Student: The target is an aminotransferase class I/classII large domain-containing protein from leotiomyceta.

Target sequence: MDGADGHPMLSPTSTLALRIKAQKTLQQSARTPATFYRNLEEALEVRRASSIFYAVVQNDWKTGDVVDFCSNDHGIQTLSTGSGGSRLMDGNYPYIEQVEREIAAFHGAEAGLILSSGFDANLAVWSAIPRPGDVILYDSLVHASTHEGMERSLAMQKIEFQHNNVNSFRSALVLILESQPQIKQGRRSVLVAVESVYSVDDDVCPLQDLVDVAEEMFHDRGNIQFVIDEAHSTGIIGPKGGGLVCQLGLEKDIAVRVHTYGKAMGSSGAIILGNNTLRSVLANLSRTTIFTTAPSFPSVTAIRARYSLLNTSHGEKVSSLKPSHTHSAEIERRHRRKNVSNTWHGTSSKK

Starting minibinder: MKVYIYFLGDYLVEISPDKKKIKKIAKEYEKNLKKLEKIKKEDPNFTFDSKRWPSKIYLIEDLEAEFEDNPELLKEFIKELKK

Predicted starting complex, target first:
């Protein structure tokens, strides 16, 4: 006998009501967004009405202010008393938002959110963006910050594919479709975690091939999205240093990009790029991350100045093939590793 | 009216007044959870934490009482239940 008759009154009555309100809001829309974005909009609607059900959800939580907000939408409410407030309390929100719009336009993205570091950006993305029932598919060499974010995520499953191995990626997608009804039915999304350049021997993600496989297998469902960390390509690869996604013309095929300004750009900070829905989710569902990463006015100004230099530097377009020693000190140190992993010279296969 | 809600961990899978429909859906997901556990046993690189996916059916005994202060939301909820 199942225990349905013995269950207490549902503590998540607020979730039920908020889900219906969110669905009504989406049905009033003239558009039918992809599954990923629809599920993010549902989360935003639950957050918007969260004060109605705050007391009920609060009693089910162990903690008021901690890292677990990404495993439960309602946990954000304990962190999000004033969830946008740290940015608003700064008094520099109009300026920062203007810089975010400028950077988004530079990279061909709709929106951006500046954070204090690439680590904080990866943590914010992976701890806040996956929705319950989503599946994460990640490259075996993704950064530690991505792993930490994924451990705190609401994703139902995390699945690894072999580093830069397109066949491994395809096999993992087959497994997901065979074992995950919510993915096969198009109700939840696969979120792919990759990096444009893995910091060893110019080991470049075969991004076009991965996108091609995803389109082949998911074009009728549309419920697979790419999240790419461009920390090691920012300011280096692509037109004006805009990154691998821009170099490949994949701006519309990639849901989330992370650009990091640390060493390569000679500054600090990072930006998460995506559409307005994504930015809203990050701003509302990552309060702790946003609060700890609220960028100072001087740091944002330095980032803006760096983009001005990239815009006026024609040398970046000429150096799109970076001198064979673009990562000079690192490349010299990695000659031994290059002999082991010269796989990327096979990029001629994308012809 | 009575309403049944199927959760798989934190994933709200289905809401319906039809208990038979809810039980059928729960069985489908439980079958796939067993498939994942089998794959985990056969592949040391496959991670799966079954403790995060408890399969649970909840009952709201009196839906109208739960939405007493919000009759418009109740109307919209009943509309969605008919999908």
């Amino acid at each position: 006998m199942d225990g349905a008759d013995g269950h207490p009154m549902l503590s998540p009555t607020s979730t039920l009501a908020l889900r219906i309100k969110a669905q009504k809001t989406l049905q009033q829309s003239a558009r039918t967004p992809a599954t990923f974005y629809r599920n993010l909009e549902e989360a935003l609607e639950v957050r918007r009405a969260s004060s109605i059900f705050y007391a009920v959800v609060q009693n089910d939580w162990k903690t008021g202010d901690v890292v677990d907000f990404c495993s439960n939408d309602h946990g954000i409410q304990t962190l999000s008393t004033g969830s946008g407030g740290s940015r608003l309390m700064d008094g520099n929100y109009p300026y920062i938002e203007q810089v975010e719009r400028e950077i988004a336009a530079f990279h061909g993205a709709e929106a951006g959110l500046i954070l204090s570091s690439g680590f904080d950006a990866n943590l914010a993305v992976w701890s806040a963006i996956p929705r319950p029932g989503d599946v994460i598919l990640y490259d075996s060499l993704v950064h530690a910050s991505t792993h930490e974010g994924m451990e705190r995520s609401l994703a139902m499953q995390k699945i690894e594919f072999q580093h830069n191995n397109v066949n491994s990626f395809r096999s993992a997608l087959v497994l997901i479709l065979e074992s995950q009804p919510q993915i096969k039915q198009g109700r939840r999304s696969v979120l792919v975690a990759v990096e444009s350049v893995y910091s060893v021997d110019d080991d470049v993600c075969p991004l076009q091939d991965l996108v091609d496989v995803a389109e082949e297998m998911f074009h009728d469902r549309g419920n697979i999205q790419f999240v790419i960390d461009e920390a090691h390509s920012t300011g280096i690869i692509g037109p004006k240093g805009g990154g691998l996604v821009c170099q490949l013309g994949l701006e519309k095929d990639i849901a989330v990009r992370v650009h990091t300004y640390g060493k390569a750009m000679g500054s600090s900070g990072a930006i998460i790029l995506g559409n307005n829905t994504l930015r809203s989710v990050l701003a509302n569902l990552s309060r702790t991350t946003i609060f700890t990463t609220a960028p100072s006015f001087p740091s944002v100004t330095a980032i803006r100045a760096r983009y001005s230099l990239l815009n006026t530097s024609h040398g970046e377009k000429v150096s799109s093939l970076k001198p064979s020693h673009t990562h000079s000190a690192e490349i010299e140190r990695r000659h031994r590793r290059k002999n082991v992993s010269n796989t990327w010279h096979g990029t001629s296969s994308k012809k | 009216m009575k309403v049944y809600i199927y959760f798989l961990g934190d994933y709200l899978v289905e809401i319906s007044p039809d208990k038979k429909k809810i039980k059928k859906i729960a069985k489908e997901y439980e079958k796939n959870l067993k498939k994942l556990e089998k794959i985990k046993k056969e592949d040391p690189n496959f991670t799966f934490d079954s403790k995060r996916w408890p399969s649970k059916i909840y009952l709201i005994e009196d839906l109208e009482a739960e939405f007493e202060d919000n009759p418009e939301l109740l109307k919209e909820f009943i509309k969605e239940l008919k999908k």

Tutor: All structures and outcomes here are computed predictions, untested by experiment.

Student: Binder D10 rests against target P132. Is my colleague right that D10E binds more poorly?

Tutor: No, predicted binding is comparable. The longer acid still touches target P132, and the start remains the current lead.

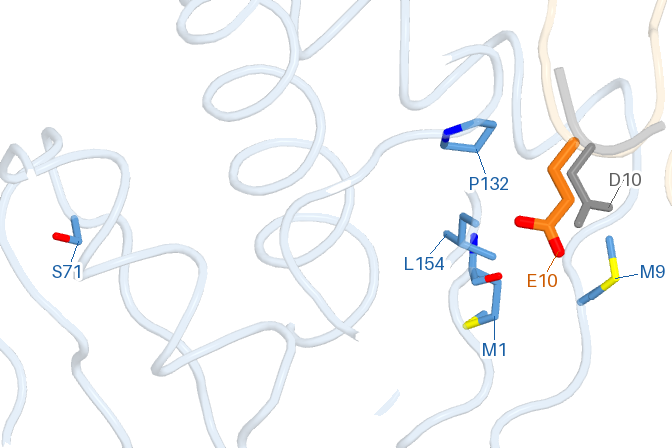
D10E near target P132 and L154, with the old side chain gray, the new orange and target residues blue. Each close-up shows one of several predicted models, with close polar atoms joined by dashes; the text follows the consensus of the predictions, so the two can differ.

Student: Binder L36 touches target S179, E66 hydrogen-bonds to target T13, F77 covers target L16 and I20, and L59 has no steady partner. Does L36D/L59N/E66Q/F77M reduce affinity?

Tutor: Yes, predicted affinity falls sharply, and no reliable pose emerges. Making two leucines polar may undermine the fold.

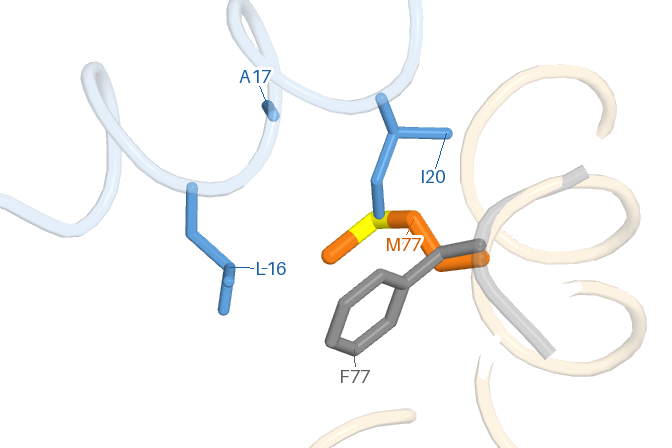
F77M overlaid on the earlier pose, near target L16, A17 and I20.

Student: Binder I15 touches target L16, and N32 meets target P181. Does I15V/N32S strengthen, weaken or preserve binding?

Tutor: Strengthens, by this estimate, making it the current lead. On the binder's second strand, V15 meets target I20. On its first helix, S32 keeps target P181 and hydrogen-bonds to the S179 backbone. A short hydroxyl may fit there, though either swap could be responsible.

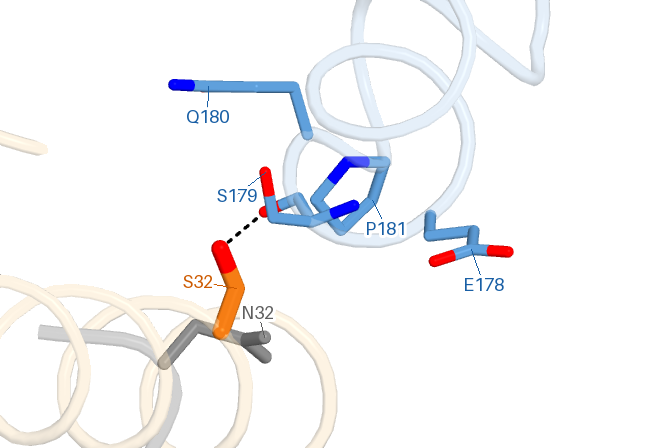
N32S beside target S179 and P181.

Student: Binder L8, Y29, F67 and K83 touch target M156, P181/Q182, T13/A17 and Q28, respectively. Is L8I/Y29T/F67Y/K83L an improvement?

Tutor: It appears not; modelled binding is far worse. Without a dependable pose, I cannot single out a cause.

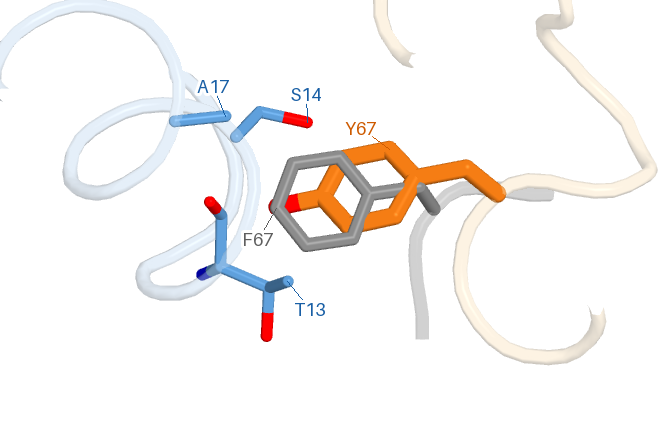
F67Y overlaid on the earlier pose, near target T13 and A17.

Student: Binder I5 touches target L16, E14 pairs with target K24 and R187, Y29 meets target P181 and Q182, and W53 lies along target L154 to M156. Is I5L/E14D/Y29F/W53Y weaker, as my colleague suspects?

Tutor: Yes, much weaker in the prediction, with no clear placement. Even conservative swaps change reach and shape, which may matter here.

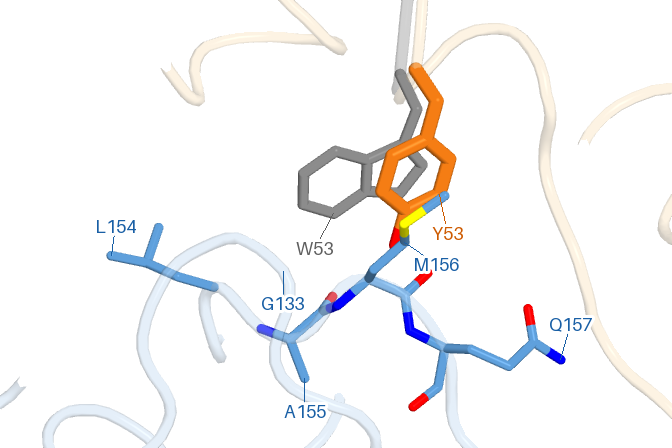
W53Y overlaid on the earlier pose, near target A155 and M156.

Student: Binder K35 and R52 hydrogen-bond to the target backbone at E178 and S153, respectively. Does K35H/R52A reduce affinity?

Tutor: Yes, computed affinity drops steeply, and the pose is uncertain. Histidine may lack the reach for one bond, and alanine's side chain cannot make the other.

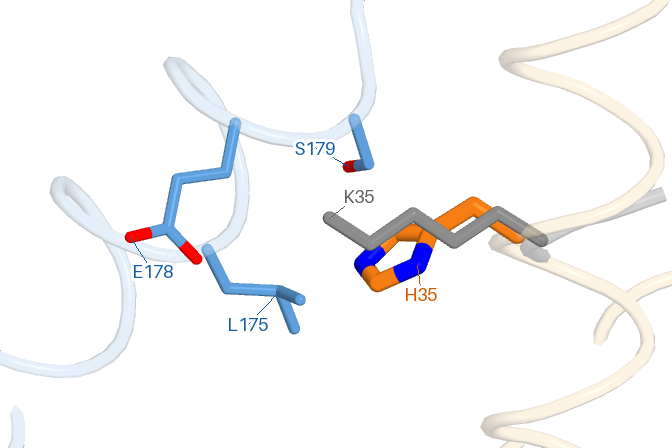
K35H overlaid on the earlier pose, near target E178 and S179.

Student: Binder E28 touches target P181 and bonds to Q185, while binder L36 grazes target S179 and Q180. What is your estimate for E28K/L36M?

Tutor: Weaker, by this estimate. Binder K28 keeps target P181 but loses Q185, while M36 reaches target Q157 and Q180. The lost bond may outweigh the added packing.

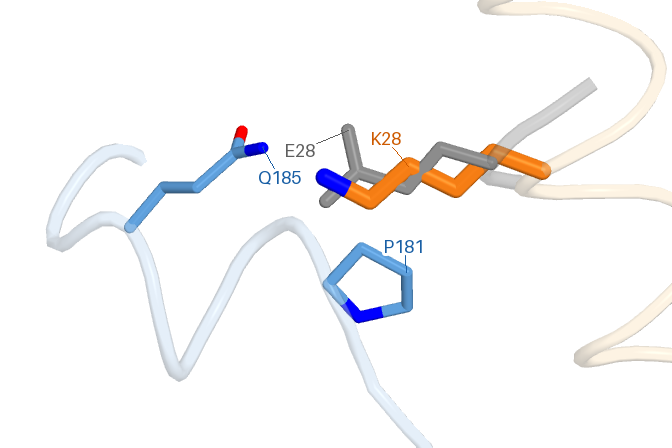
E28K beside target P181 and Q185.

Student: The binder's terminal K83 hydrogen-bonds to target Q28. Does K83H improve things?

Tutor: It appears not; predicted binding holds steady. The pose shifts and histidine finds no lasting partner, suggesting that bond is dispensable.

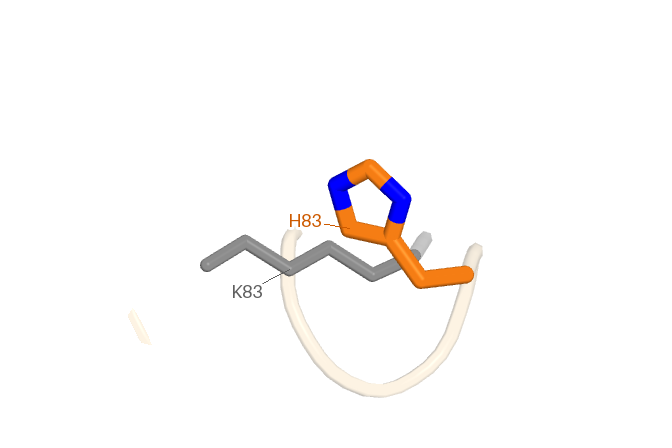
K83H with the old binder overlaid on the new pose and no target residue close enough to draw.

Student: Binder D10, E14, S32 and E80 contact target R19/P132, K24/R187, S179/P181 and K24, respectively. My colleague expects D10L/E14D/S32L/E80K to bind more poorly. Do you?

Tutor: Yes, far more poorly in the model, without a trustworthy pose. Binder L32 lacks serine's hydroxyl, and K80 may repel target K24.

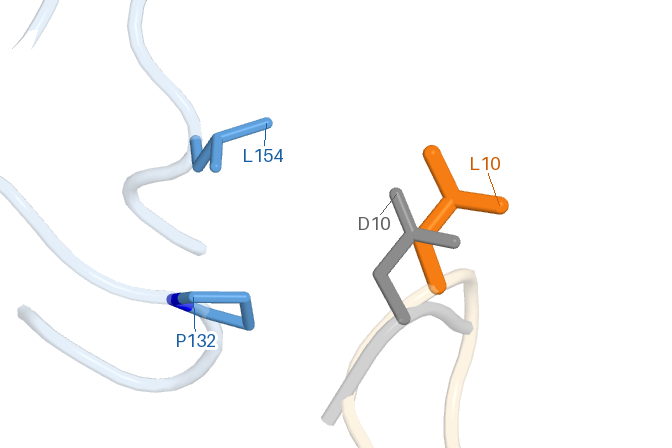
D10L overlaid on the earlier pose, near target P132 and L154.

Student: D43, in a binder loop, has no steady target contact. Does D43R reduce affinity?

Tutor: No, predicted affinity rises, and this candidate becomes the current lead. The pose shifts, and arginine lies against target I159 and L175 while hydrogen-bonding to the E160 backbone. Its long hydrocarbon stem and polar tip probably suit a greasy patch beside an exposed strand.

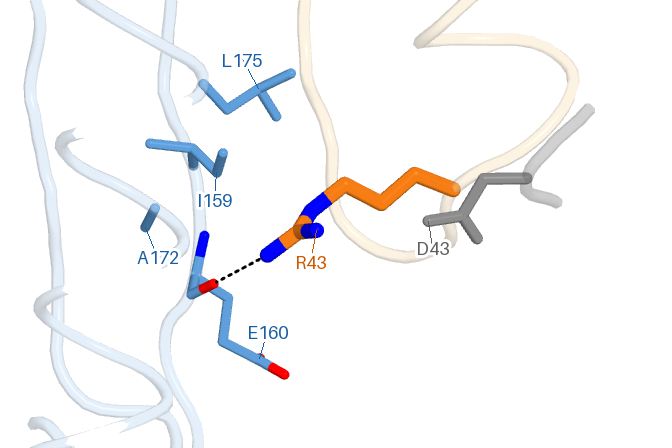
D43R beside target I159, E160 and L175.

Student: Binder D10, Y29, R52 and F77 contact target P132, P181/Q182, S153 and L16, respectively. How do you expect D10E/Y29Q/R52L/F77A to affect binding?

Tutor: It strengthens binding, by this estimate, and becomes the current lead. Binder Q29 keeps target P181 and bonds to the Q182 side chain instead of its backbone, while binder Y11 gains bonds to target Q182 and R188. Binder E10 and L52 lack steady contacts, and A77 only brushes target I20. The polar network may explain the gain, but no swap is isolated.

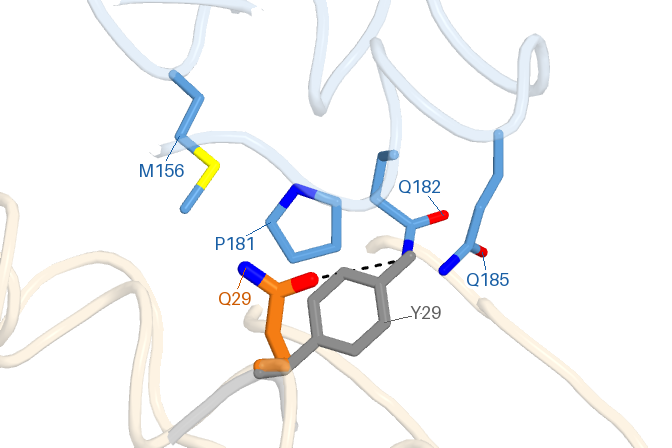
Y29Q beside target P181, Q182 and Q185.

Student: Binder W53 sits against target P132, G133 and M156, and binder Y58 against target P12. Is the binder improved by W53R/Y58F?

Tutor: It appears not; predicted binding worsens greatly. Binder F58 retains its contact, but R53 trades the packing for a bond to the target A155 backbone. Losing the broad ring is the likelier cause.

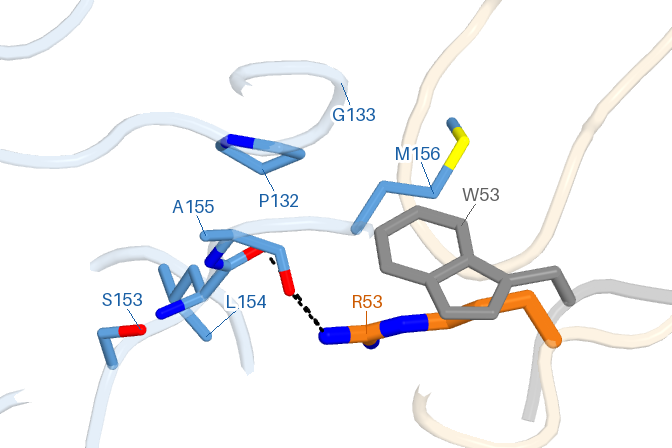
W53R near target P132, G133, A155 and M156.

Student: Binder E14 forms a salt bridge with target R187, and F48 touches target M156. Is my colleague right to expect weaker binding from E14A/F48M?

Tutor: Yes, the prediction is much weaker. Alanine loses the bridge, and methionine moves to target I159. Either change could be costly.

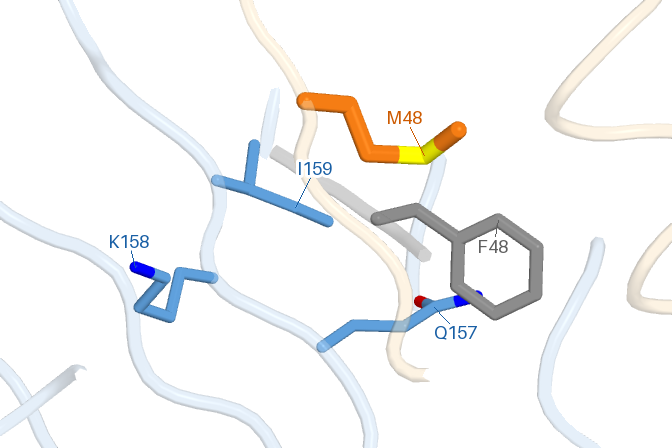
F48M near target Q157 and I159, with the old binder overlaid on the new pose.

Student: Binder L33 grazes target M156, I39 touches target L175, W53 covers target P132, G133 and M156, and E80 bonds to target Q27. Does L33M/I39L/W53F/E80Q reduce affinity?

Tutor: Yes, modelled affinity falls heavily. Binder M33 meets target M156 and Q80 switches to target I20, but L39 loosens and F53 keeps only target M156. The smaller ring may cover too little.

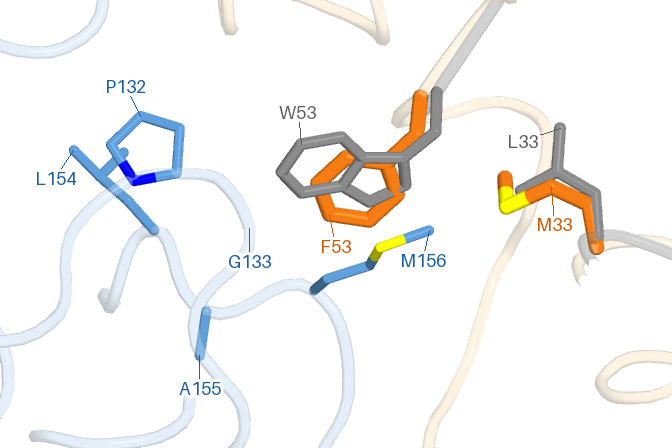
W53F and L33M near target P132, G133 and M156.

Student: Binder E28 contacts target P181 and Q185, and A77 brushes target I20. Does E28Y/A77S strengthen, weaken or preserve binding?

Tutor: Weakens greatly, by this estimate. The pose shifts, binder S77 stays marginal, and Y28 keeps target P181 without the Q185 bond. As with lysine, losing the carboxylate may matter.

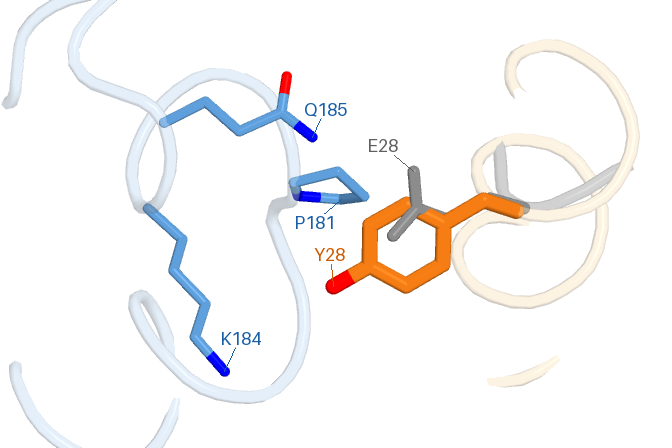
E28Y near target P181 and Q185, with the old binder overlaid on the new pose.

Student: Binder F7 touches target P12 and T15, K35 bonds to the target E178 backbone, L36 makes glancing contacts, and K56 has no steady partner. Does F7M/K35Y/L36V/K56E help?

Tutor: It appears not; computed binding is far worse. Binder M7 merely skims target T15, Y35 bonds to target E178's side chain instead, and V36 and E56 add little. Lost aromatic packing and backbone bonding may both contribute.

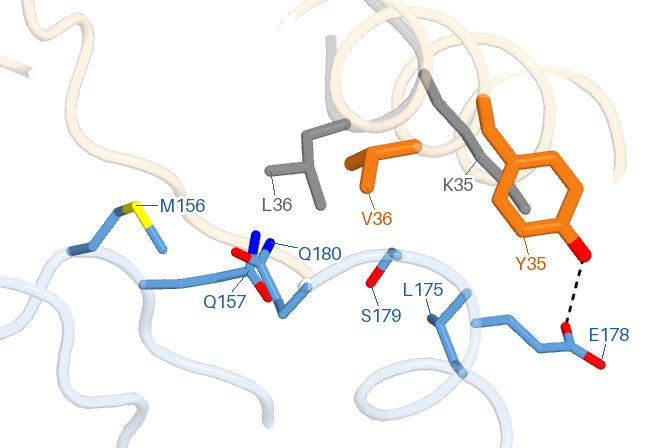
K35Y and L36V near target E178, S179 and Q180.

Student: Binder Y11 touches target P132 and hydrogen-bonds to Q182 and R188. Does Y11D bind more poorly, as my colleague thinks?

Tutor: Yes, predicted binding is far poorer. Aspartate forms a salt bridge with target R188 but loses Q182, and bonds elsewhere disappear. Charge pairing apparently cannot replace tyrosine's reach and bulk.

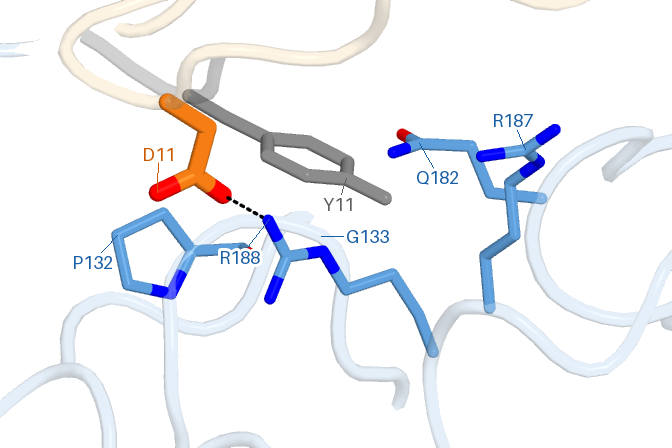
Y11D beside target P132, Q182 and R188.

Student: Which candidate is best overall?

Tutor: The one carrying D10E/I15V/Y29Q/N32S/D43R/R52L/F77A. It has a confidently modelled interface and is predicted to bind far better than the start.

Final sequence: MKVYIYFLGEYLVEVSPDKKKIKKIAKEQEKSLKKLEKIKKERPNFTFDSKLWPSKIYLIEDLEAEFEDNPELLKEAIKELKK

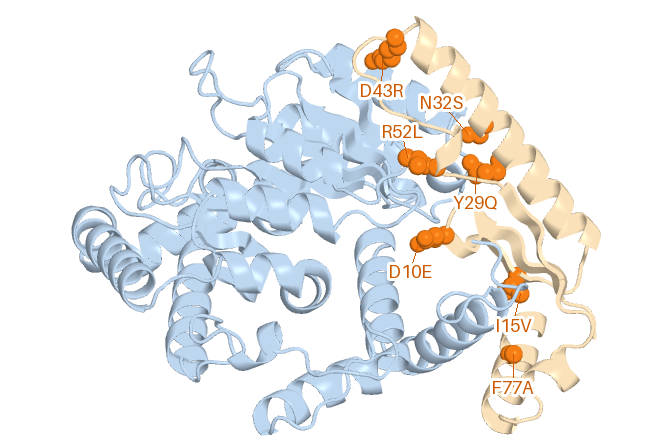
The final complex, with the target pale blue, the binder pale orange and side chains changed from the start as orange spheres.

Student: What does this target want from a binder?

Tutor: From single swaps, the predictions favor tyrosine at binder position 11, reaching target Q182 and R188, and arginine at 43, spanning target L175 and the E160 backbone.

Grouped swaps give less certain support to polar binder residues E28, Q29, S32 and K35 along target E178 to Q185, and to binder E14 opposite target R187. They also favor binder aromatics: F7 on target P12 and T15, and F48 and W53 around target M156.

Binder positions 10, 52, 77 and 83 tolerate some change. The predictions argue against aspartate at 11, replacing W53, shortening E14, or giving up the hydrogen bonds made by E28, S32 and K35.